A binder for this site on a deazaflavin-dependent oxidoreductase from Nocardia, a member of the nitroreductase family, had to deal with two kinds of chemistry. A target helix presented hydrophobic side chains, which favor being buried, while nearby arginines needed water or a negative partner. The starting design, a 71-residue minibinder, met this surface with two helices and an acidic N-terminal loop.

Target sequence: MAAKYQAGPFRRVINRAVMALAARGAGPDGMYILETIGRRSGRARRNPVRIIEFDGERWLVSPYGEVGWVHNVRARDVVLLRRGNDEQRVWAEAVHGERAGHVLHHYVKKAPVTTPYFDASPRSAPGVFTAEAHRHPVFLLHGWSETP

Starting binder: DDEEDLSDEELREILEEAIRHFPKELKKFIKALAKIIKNGGSEEEIKKLEHMANALDFYAEVIFNIYQVLQ

Computed backbone of the complex, before any changes:
Amino acid sequence: MAAKYQAGPFRRVINRAVMALAARGAGPDGMYILETIGRRSGRARRNPVRIIEFDGERWLVSPYGEVGWVHNVRARDVVLLRRGNDEQRVWAEAVHGERAGHVLHHYVKKAPVTTPYFDASPRSAPGVFTAEAHRHPVFLLHGWSETP
Amino acid sequence: DDEEDLSDEELREILEEAIRHFPKELKKFIKALAKIIKNGGSEEEIKKLEHMANALDFYAEVIFNIYQVLQ
Repeated sequence: MAAKYQAGPFRRVINRAVMALAARGAGPDGMYILETIGRRSGRARRNPVRIIEFDGERWLVSPYGEVGWVHNVRARDVVLLRRGNDEQRVWAEAVHGERAGHVLHHYVKKAPVTTPYFDASPRSAPGVFTAEAHRHPVFLLHGWSETP
Repeated sequence: DDEEDLSDEELREILEEAIRHFPKELKKFIKALAKIIKNGGSEEEIKKLEHMANALDFYAEVIFNIYQVLQ
């Protein structure tokens, strides 16, 4: 099972914009550039991600499923997050089950644009997201620090 | 640091392209809404309309943020 993220011309423009905004420390709340190491190529790969805060922790989520950067994170679970001049090394721990479901519920509420990738909706109870959590990788981030 | 930045001119080009596309997406939403109002809508059709609304909200936020950065 793999969710496919297909970008038309406009979505590609928006994605470029989001990357550029994150590079300047701007853009939608929680937007970062995720840098992973390609598991086959060994080369750096960059993707826009929205990092959310939930239950006192920070979370990295793929609403799209097992996409390329998810595979890279699983292969090498220490990754870089960048926003403006801030660059942070974090350890990404995969989380499953009910906790992942609650994170996904919060994630969709913070980023409603991602709702099409879920069977549940922002109005669904958190437990509904648990049933599909295996389709939407969730990682708890450790070692996160903020620049003073 | 190996971060790549787009120049202000490149970001302006992105803004202009986004402005060019946004009315087309809005028009799709309005047409879908009008159809549902006229004919009623299935659960699936109403859900798709909600998805389009959420997307437009996000697009507008991004477009406005680009404008702000260029000030």

All structures and outcomes here were computed, and none was confirmed by experiment. Each variant was built on the template, meaning the best design so far, and compared with it. Mutations always refer to the binder.

The first variant combined E4F and F58L. In the binder's loop, E4 had formed a salt bridge with target R46, while F58, in the second helix, had packed on target I14, V18, P28 and V113. The pair was predicted to leave binding about unchanged. F4 lay against target M19, I33 and R46, whereas the smaller L58 kept only I14 and V113. A gain in the loop may have offset a loss in the helix, or neither mattered much.

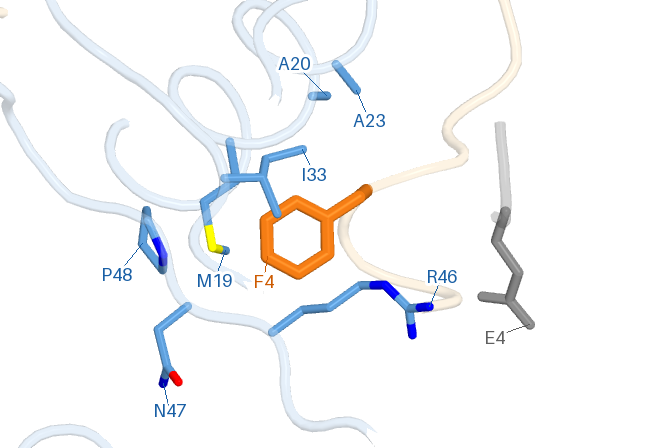
E4F near target M19, I33 and R46, with the old binder laid onto the new pose; in all close-ups the old side chain is gray, the new one orange and the target blue. Dashes in these pictures mark polar contacts in a single prediction; the text goes by what most predictions agree on, which may be fewer bonds.

Next came L6R with F58S, replacing that same ring and a loop leucine that had packed on target A20 and made a backbone hydrogen bond to R24. In the model, this variant bound far worse than the template. The pose shifted, R6 found no steady partner, and S58 only grazed target I14 and V113. Serine was probably too small for that hydrophobic patch, and arginine may have been repelled by the target's own arginines.

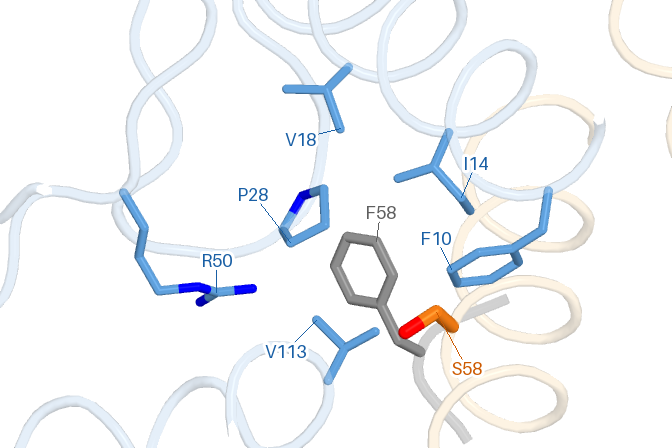
F58S among target I14, V18, P28 and V113.

I14V, H51N and Y59N altered both helices. Binder I14 had rested on target R16 and A17, H51 on T115 and P116, and Y59 on F10 and I14. Predicted affinity fell sharply, and no reliable pose emerged. All three side chains had shrunk, plausibly leaving gaps, but their effects could not be separated.

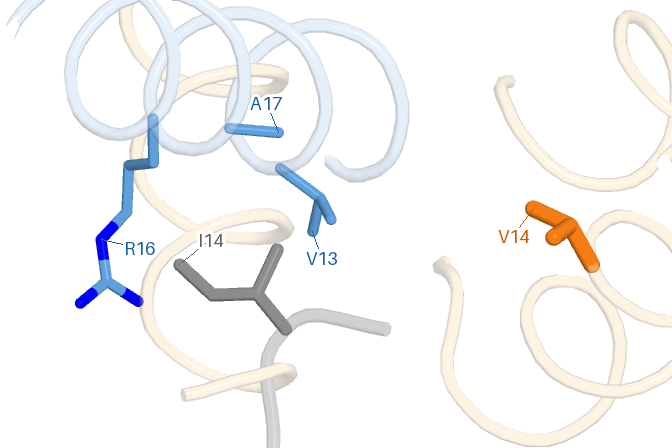
I14V beside target V13, R16 and A17, with the variant laid onto the template's pose.

F58Y added a hydroxyl to the ring at position 58, and E61P replaced a glutamate that had leaned on target P28. This variant was expected to roughly equal the template. Y58 packed on target I14 and V113 and hydrogen-bonded to N15, while P61 made no lasting contact. The new bond may have compensated for lost packing, although a proline inside a helix would usually cost more than it appeared to here.

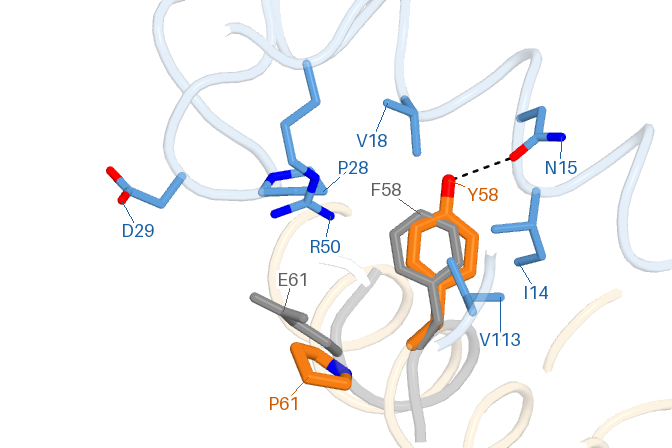
F58Y and E61P near target I14, N15, P28 and V113.

Another variant carried E3D, I19V and N65L. E3 had paired with target R82, I19 had lacked a steady target contact, and N65 had touched target L21 and G27. It was predicted to bind about as well as the template. D3 switched its salt bridge to target R16, V19 stayed out of contact, and L65 added target P28 to the asparagine's partners. These exchanges seemed to preserve the existing chemistry without improving on it.

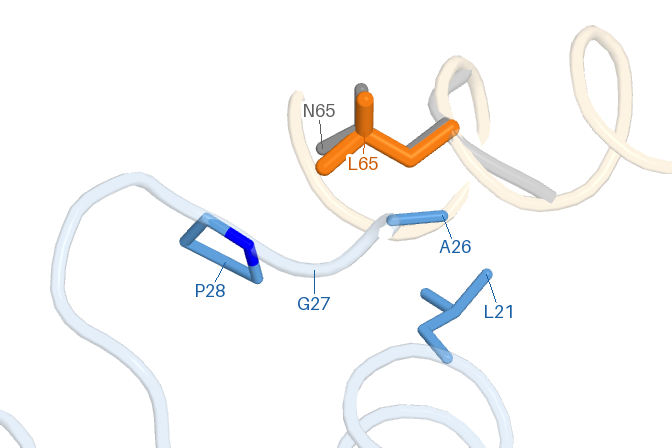
N65L beside target L21, G27 and P28.

Y59L and E61W changed the binder's contacts with target F10 and I14 and with P28, respectively. They were predicted to make a much poorer binder. L59 kept the tyrosine's partners and W61 reached target G27 as well as P28, but binder F58 lost P28 and V62 lost V18. The bulky tryptophan may have displaced its neighbors, or leucine may have covered too little of the tyrosine's footprint.

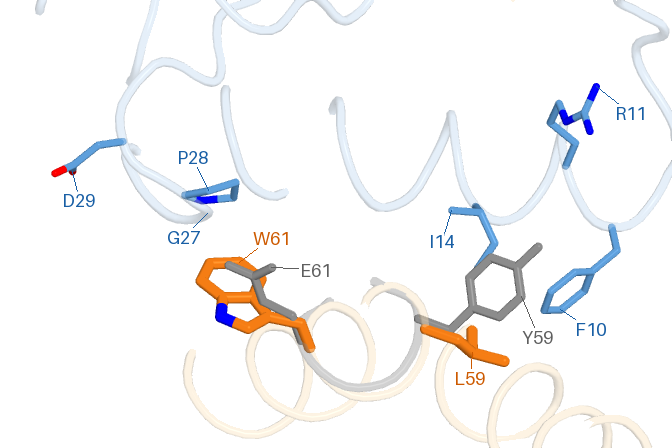
Y59L and E61W near target F10, I14, G27 and P28.

F58Q with Y59W replaced both adjacent aromatics, which had shared target I14. Versus the template, modelled binding was far worse. Q58 hydrogen-bonded to target R11 and kept I14 and V113 but gave up V18 and P28; W59 still touched F10 and I14. Binder V62 also lost target V18. A polar bond apparently could not make up for the thinner hydrophobic cover, though the larger ring at 59 may have contributed.

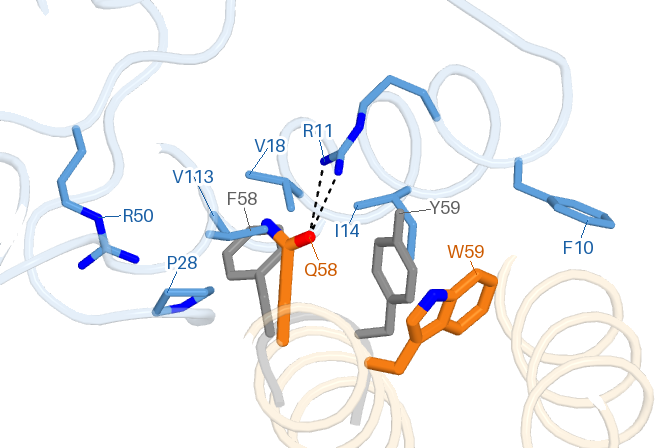
F58Q and Y59W among target F10, R11, I14 and V113.

D1E, D2N and F22N lay at the margins: neither aspartate had held a steady target contact, and F22, in the first helix, had only brushed target F10. Computed affinity dropped steeply, and the binder could not be placed with confidence. The contacts did not explain this. F22 may have supported the binder's own fold, or the lost negative charge may have mattered.

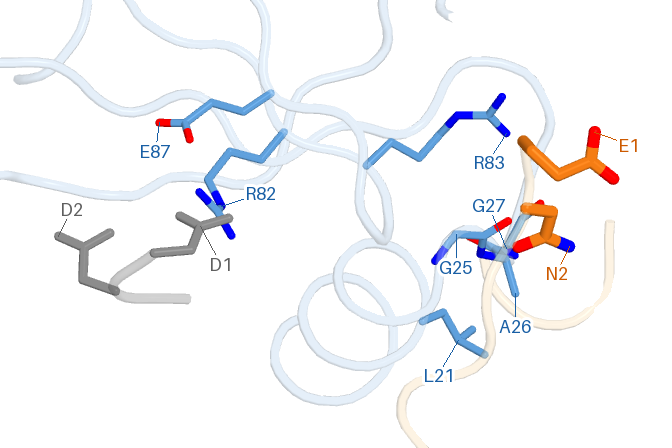
D1E and D2N near target R82 and R83, with the variant laid onto the template's pose.

L6D, F22H and N54D removed the leucine on target A20, the ring skimming F10 and an asparagine packed on P112. The variant was expected to fall far short of the template, and it had no dependable pose. Placing carboxylates against nonpolar residues could have been costly, since burial strips them of water. Positions 6 and 22 had also both been changed in earlier setbacks.

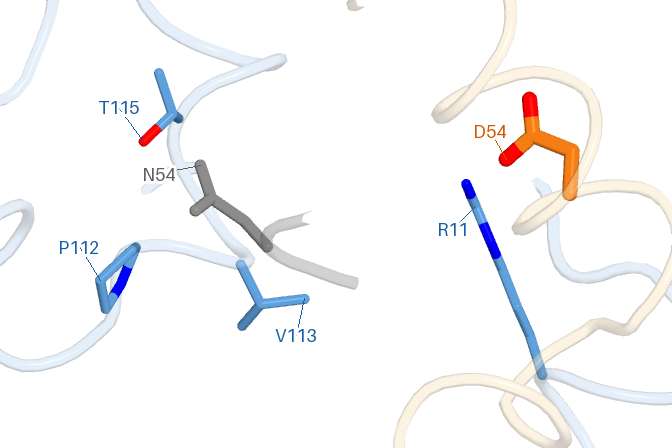
N54D near target P112, V113 and T115, with the variant laid onto the template's pose.

D2E and E4P were both in the loop, where D2 had lacked a steady partner and E4 had paired with target R46. The variant was predicted to bind better, and it became the template. The longer E2 formed a salt bridge with target R16, while P4 packed on M19, I33 and R46. Phenylalanine at 4 had reached the same residues without a net gain, so the benefit may have come from proline stiffening the loop, from the new salt bridge, or from avoiding F58L.

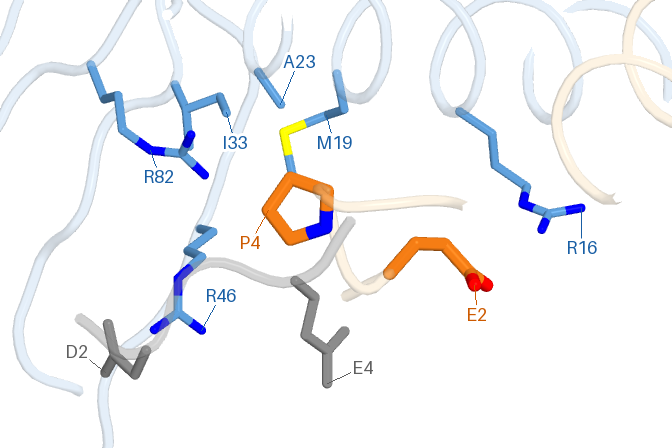
E4P and D2E near target R16, M19, I33 and R46, with the old binder laid onto the new pose.

On this template came H21Y, Y59N and I66Q. H21 had touched target F10, Y59 had covered F10 and I14, and I66 had packed on A17 and L21. The set was predicted to leave a far poorer binder, with no trustworthy pose. Two hydrophobic contacts along the target helix had been handed to polar amides, a plausible cause.

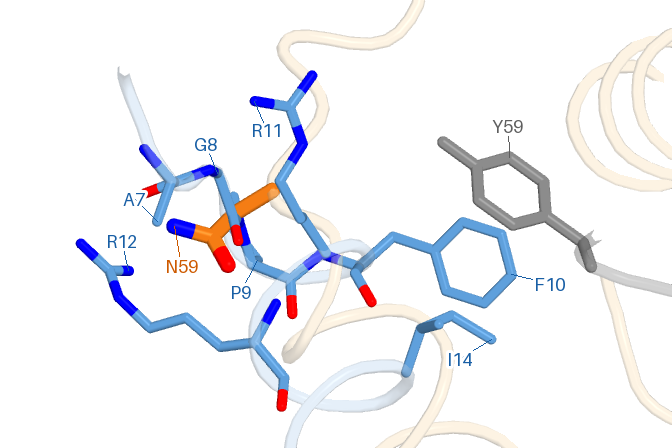
Y59N near target F10, R11 and I14, with the variant laid onto the template's pose.

H21Y and Y59N, both facing target F10, were then joined by N65L, at the contact with target L21 and G27. This variant also bound far worse in the model and lacked a credible pose. Because N65L had been tolerated earlier, suspicion fell on the other two mutations.

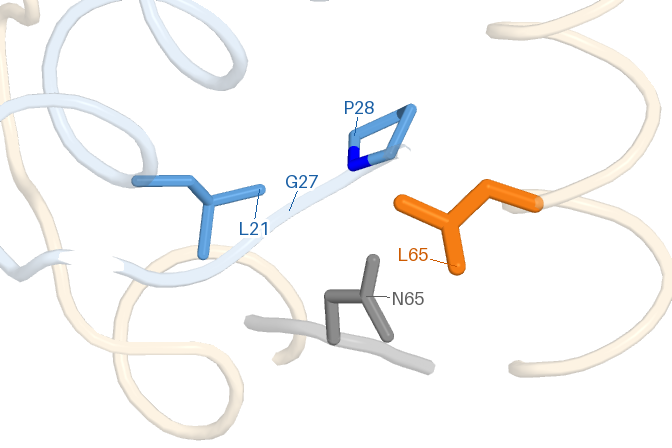
N65L near target L21, G27 and P28, with the variant laid onto the template's pose.

I14V, E17T and H21Y ran along the first helix, where the old residues had touched target R16 and A17, V13, and F10, respectively. Predicted affinity rose, and the variant became the template. V14 and T17 kept their predecessors' partners, Y21 spread across target P9 and F10, and binder L6 gained R16. The smaller side chains may have let the helix settle while the larger ring covered more nonpolar surface, though none could be credited alone. I14V and H21Y now looked unlikely to have caused the earlier losses, leaving Y59N as the common suspect.

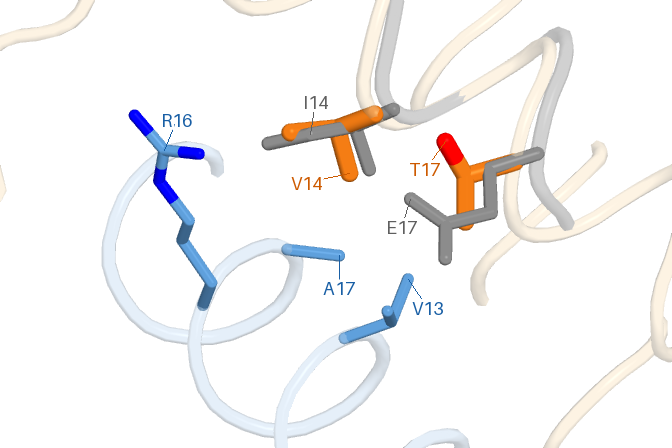
I14V and E17T against target V13, R16 and A17.

N65L and I66Q changed neighbors that had both touched target L21, with I66 also on A17. The variant was expected to fall well below the template, and no convincing pose was found. Given the earlier tolerance of L65, the likelier cause was polar glutamine at a hydrophobic contact.

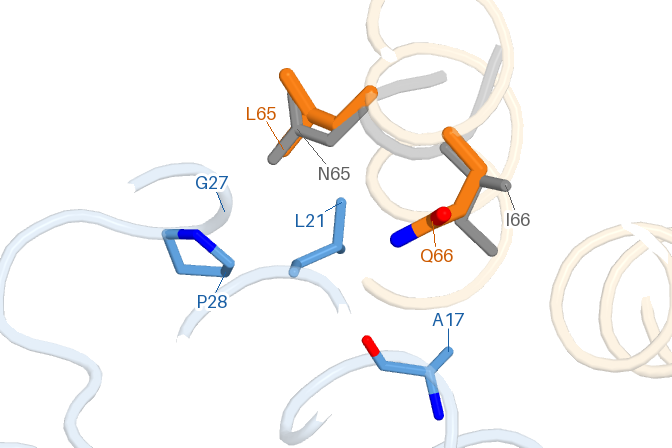
N65L and I66Q near target A17, L21 and P28, with the variant laid onto the template's pose.

D5N neutralized an aspartate that had paired with target R82, and came with Y59N and I66Q, at the contacts along the target helix. Relative to the template, predicted binding was much weaker, with the pose left uncertain. The two suspect amides obscured any cost of losing the salt bridge.

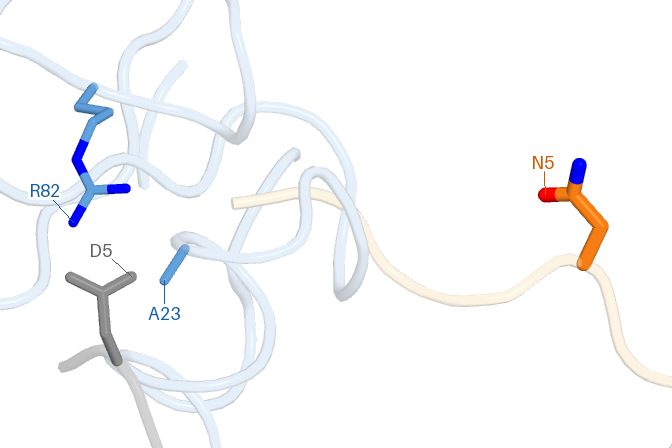
D5N near target A23 and R82, with the variant laid onto the template's pose.

D8N removed the charge that had paired with target R24, while Y59N again took the ring off F10 and I14. Together they were predicted to give a much poorer binder that settled into no reliable pose. Y59N could have accounted for this, so the value of D8 remained unresolved.

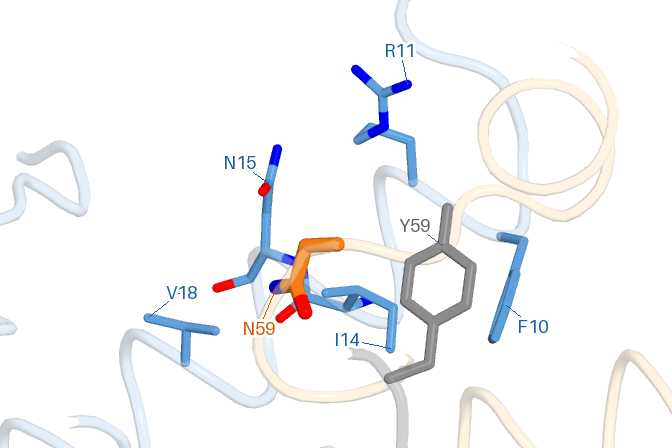
Y59N near target F10, I14 and N15, with the variant laid onto the template's pose.

E2W, P4L and H51M replaced the salt bridge to target R16, the proline on M19, I33 and R46, and the histidine on T115 and P116. Modelled binding was far worse than the template's. W2 took over target I33 and R46 and touched R82, L4 kept only M19, and M51 only P116. Extra hydrophobic bulk apparently did not replace the charge pair and the proline's fit, although H51M may have shared the blame.

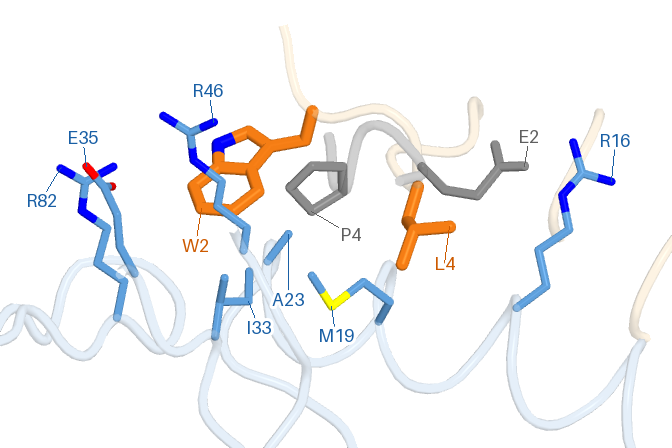
P4L and E2W among target R16, M19, I33 and R46.

Y21L, E25A and Y59N each shortened a side chain that had touched target F10. Predicted affinity fell heavily. The pose shifted, L21 and A25 of the binder had no steady contacts, and N59 hydrogen-bonded to target Y64 instead. Even the distant loop lost its salt bridges to target R16 and R82, suggesting that packing around F10 had helped position the whole binder.

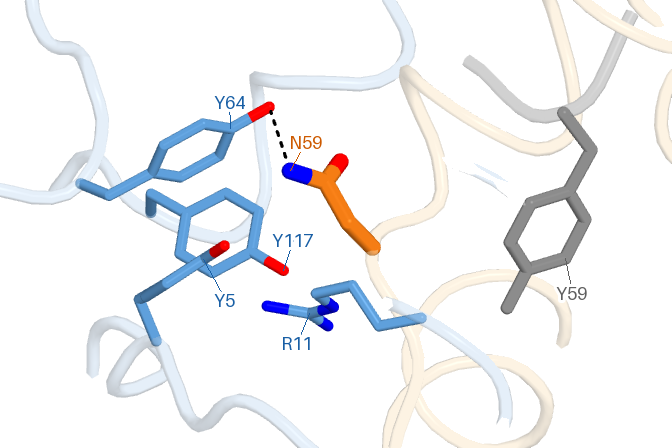
Y59N near target R11 and Y64, with the old binder laid onto the new pose.

The best design therefore carried D2E, E4P, I14V, E17T and H21Y. It was predicted to bind better than the starting design, with a confidently modelled interface.

Final binder: DEEPDLSDEELREVLETAIRYFPKELKKFIKALAKIIKNGGSEEEIKKLEHMANALDFYAEVIFNIYQVLQ

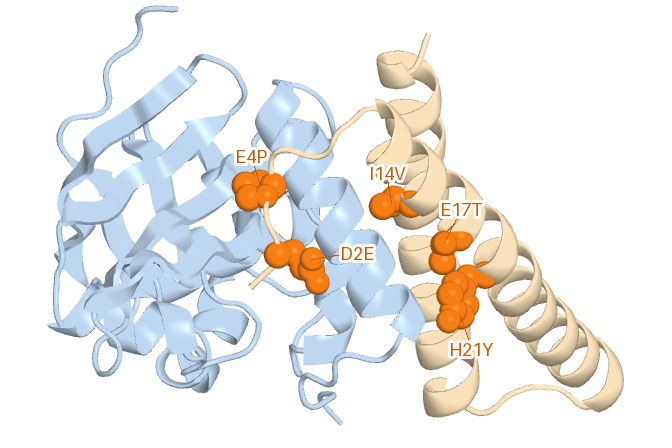
The final complex, with the target pale blue, the binder pale orange and side chains that differ from the start as orange spheres.

The predictions favored close nonpolar packing along the target helix. That meant tyrosines at binder positions 21 and 59 around target F10, a sizeable, mostly hydrophobic residue at 58 between target I14 and V113, and V62 and I66 further along. Compact V14 and T17 suited the stretch from target V13 to A17, while H51 and N54 met the patch from P112 to P116. In the loop, the favored arrangement had proline at 4 on target M19 and I33, and leucine at 6 on A20. Acids at binder positions 2, 5 and 8 paired with target R16, R82 and R24, respectively.

The predictions disfavored variants with small or polar residues at 58, glutamine at 66, a charge at 6, or any tested replacement of F22 or Y59, most consistently Y59N. Because mutations always came in groups, these preferences were inferences. Overall, the modelled target preferred its hydrophobic surface kept covered and its surrounding arginines met by acidic side chains.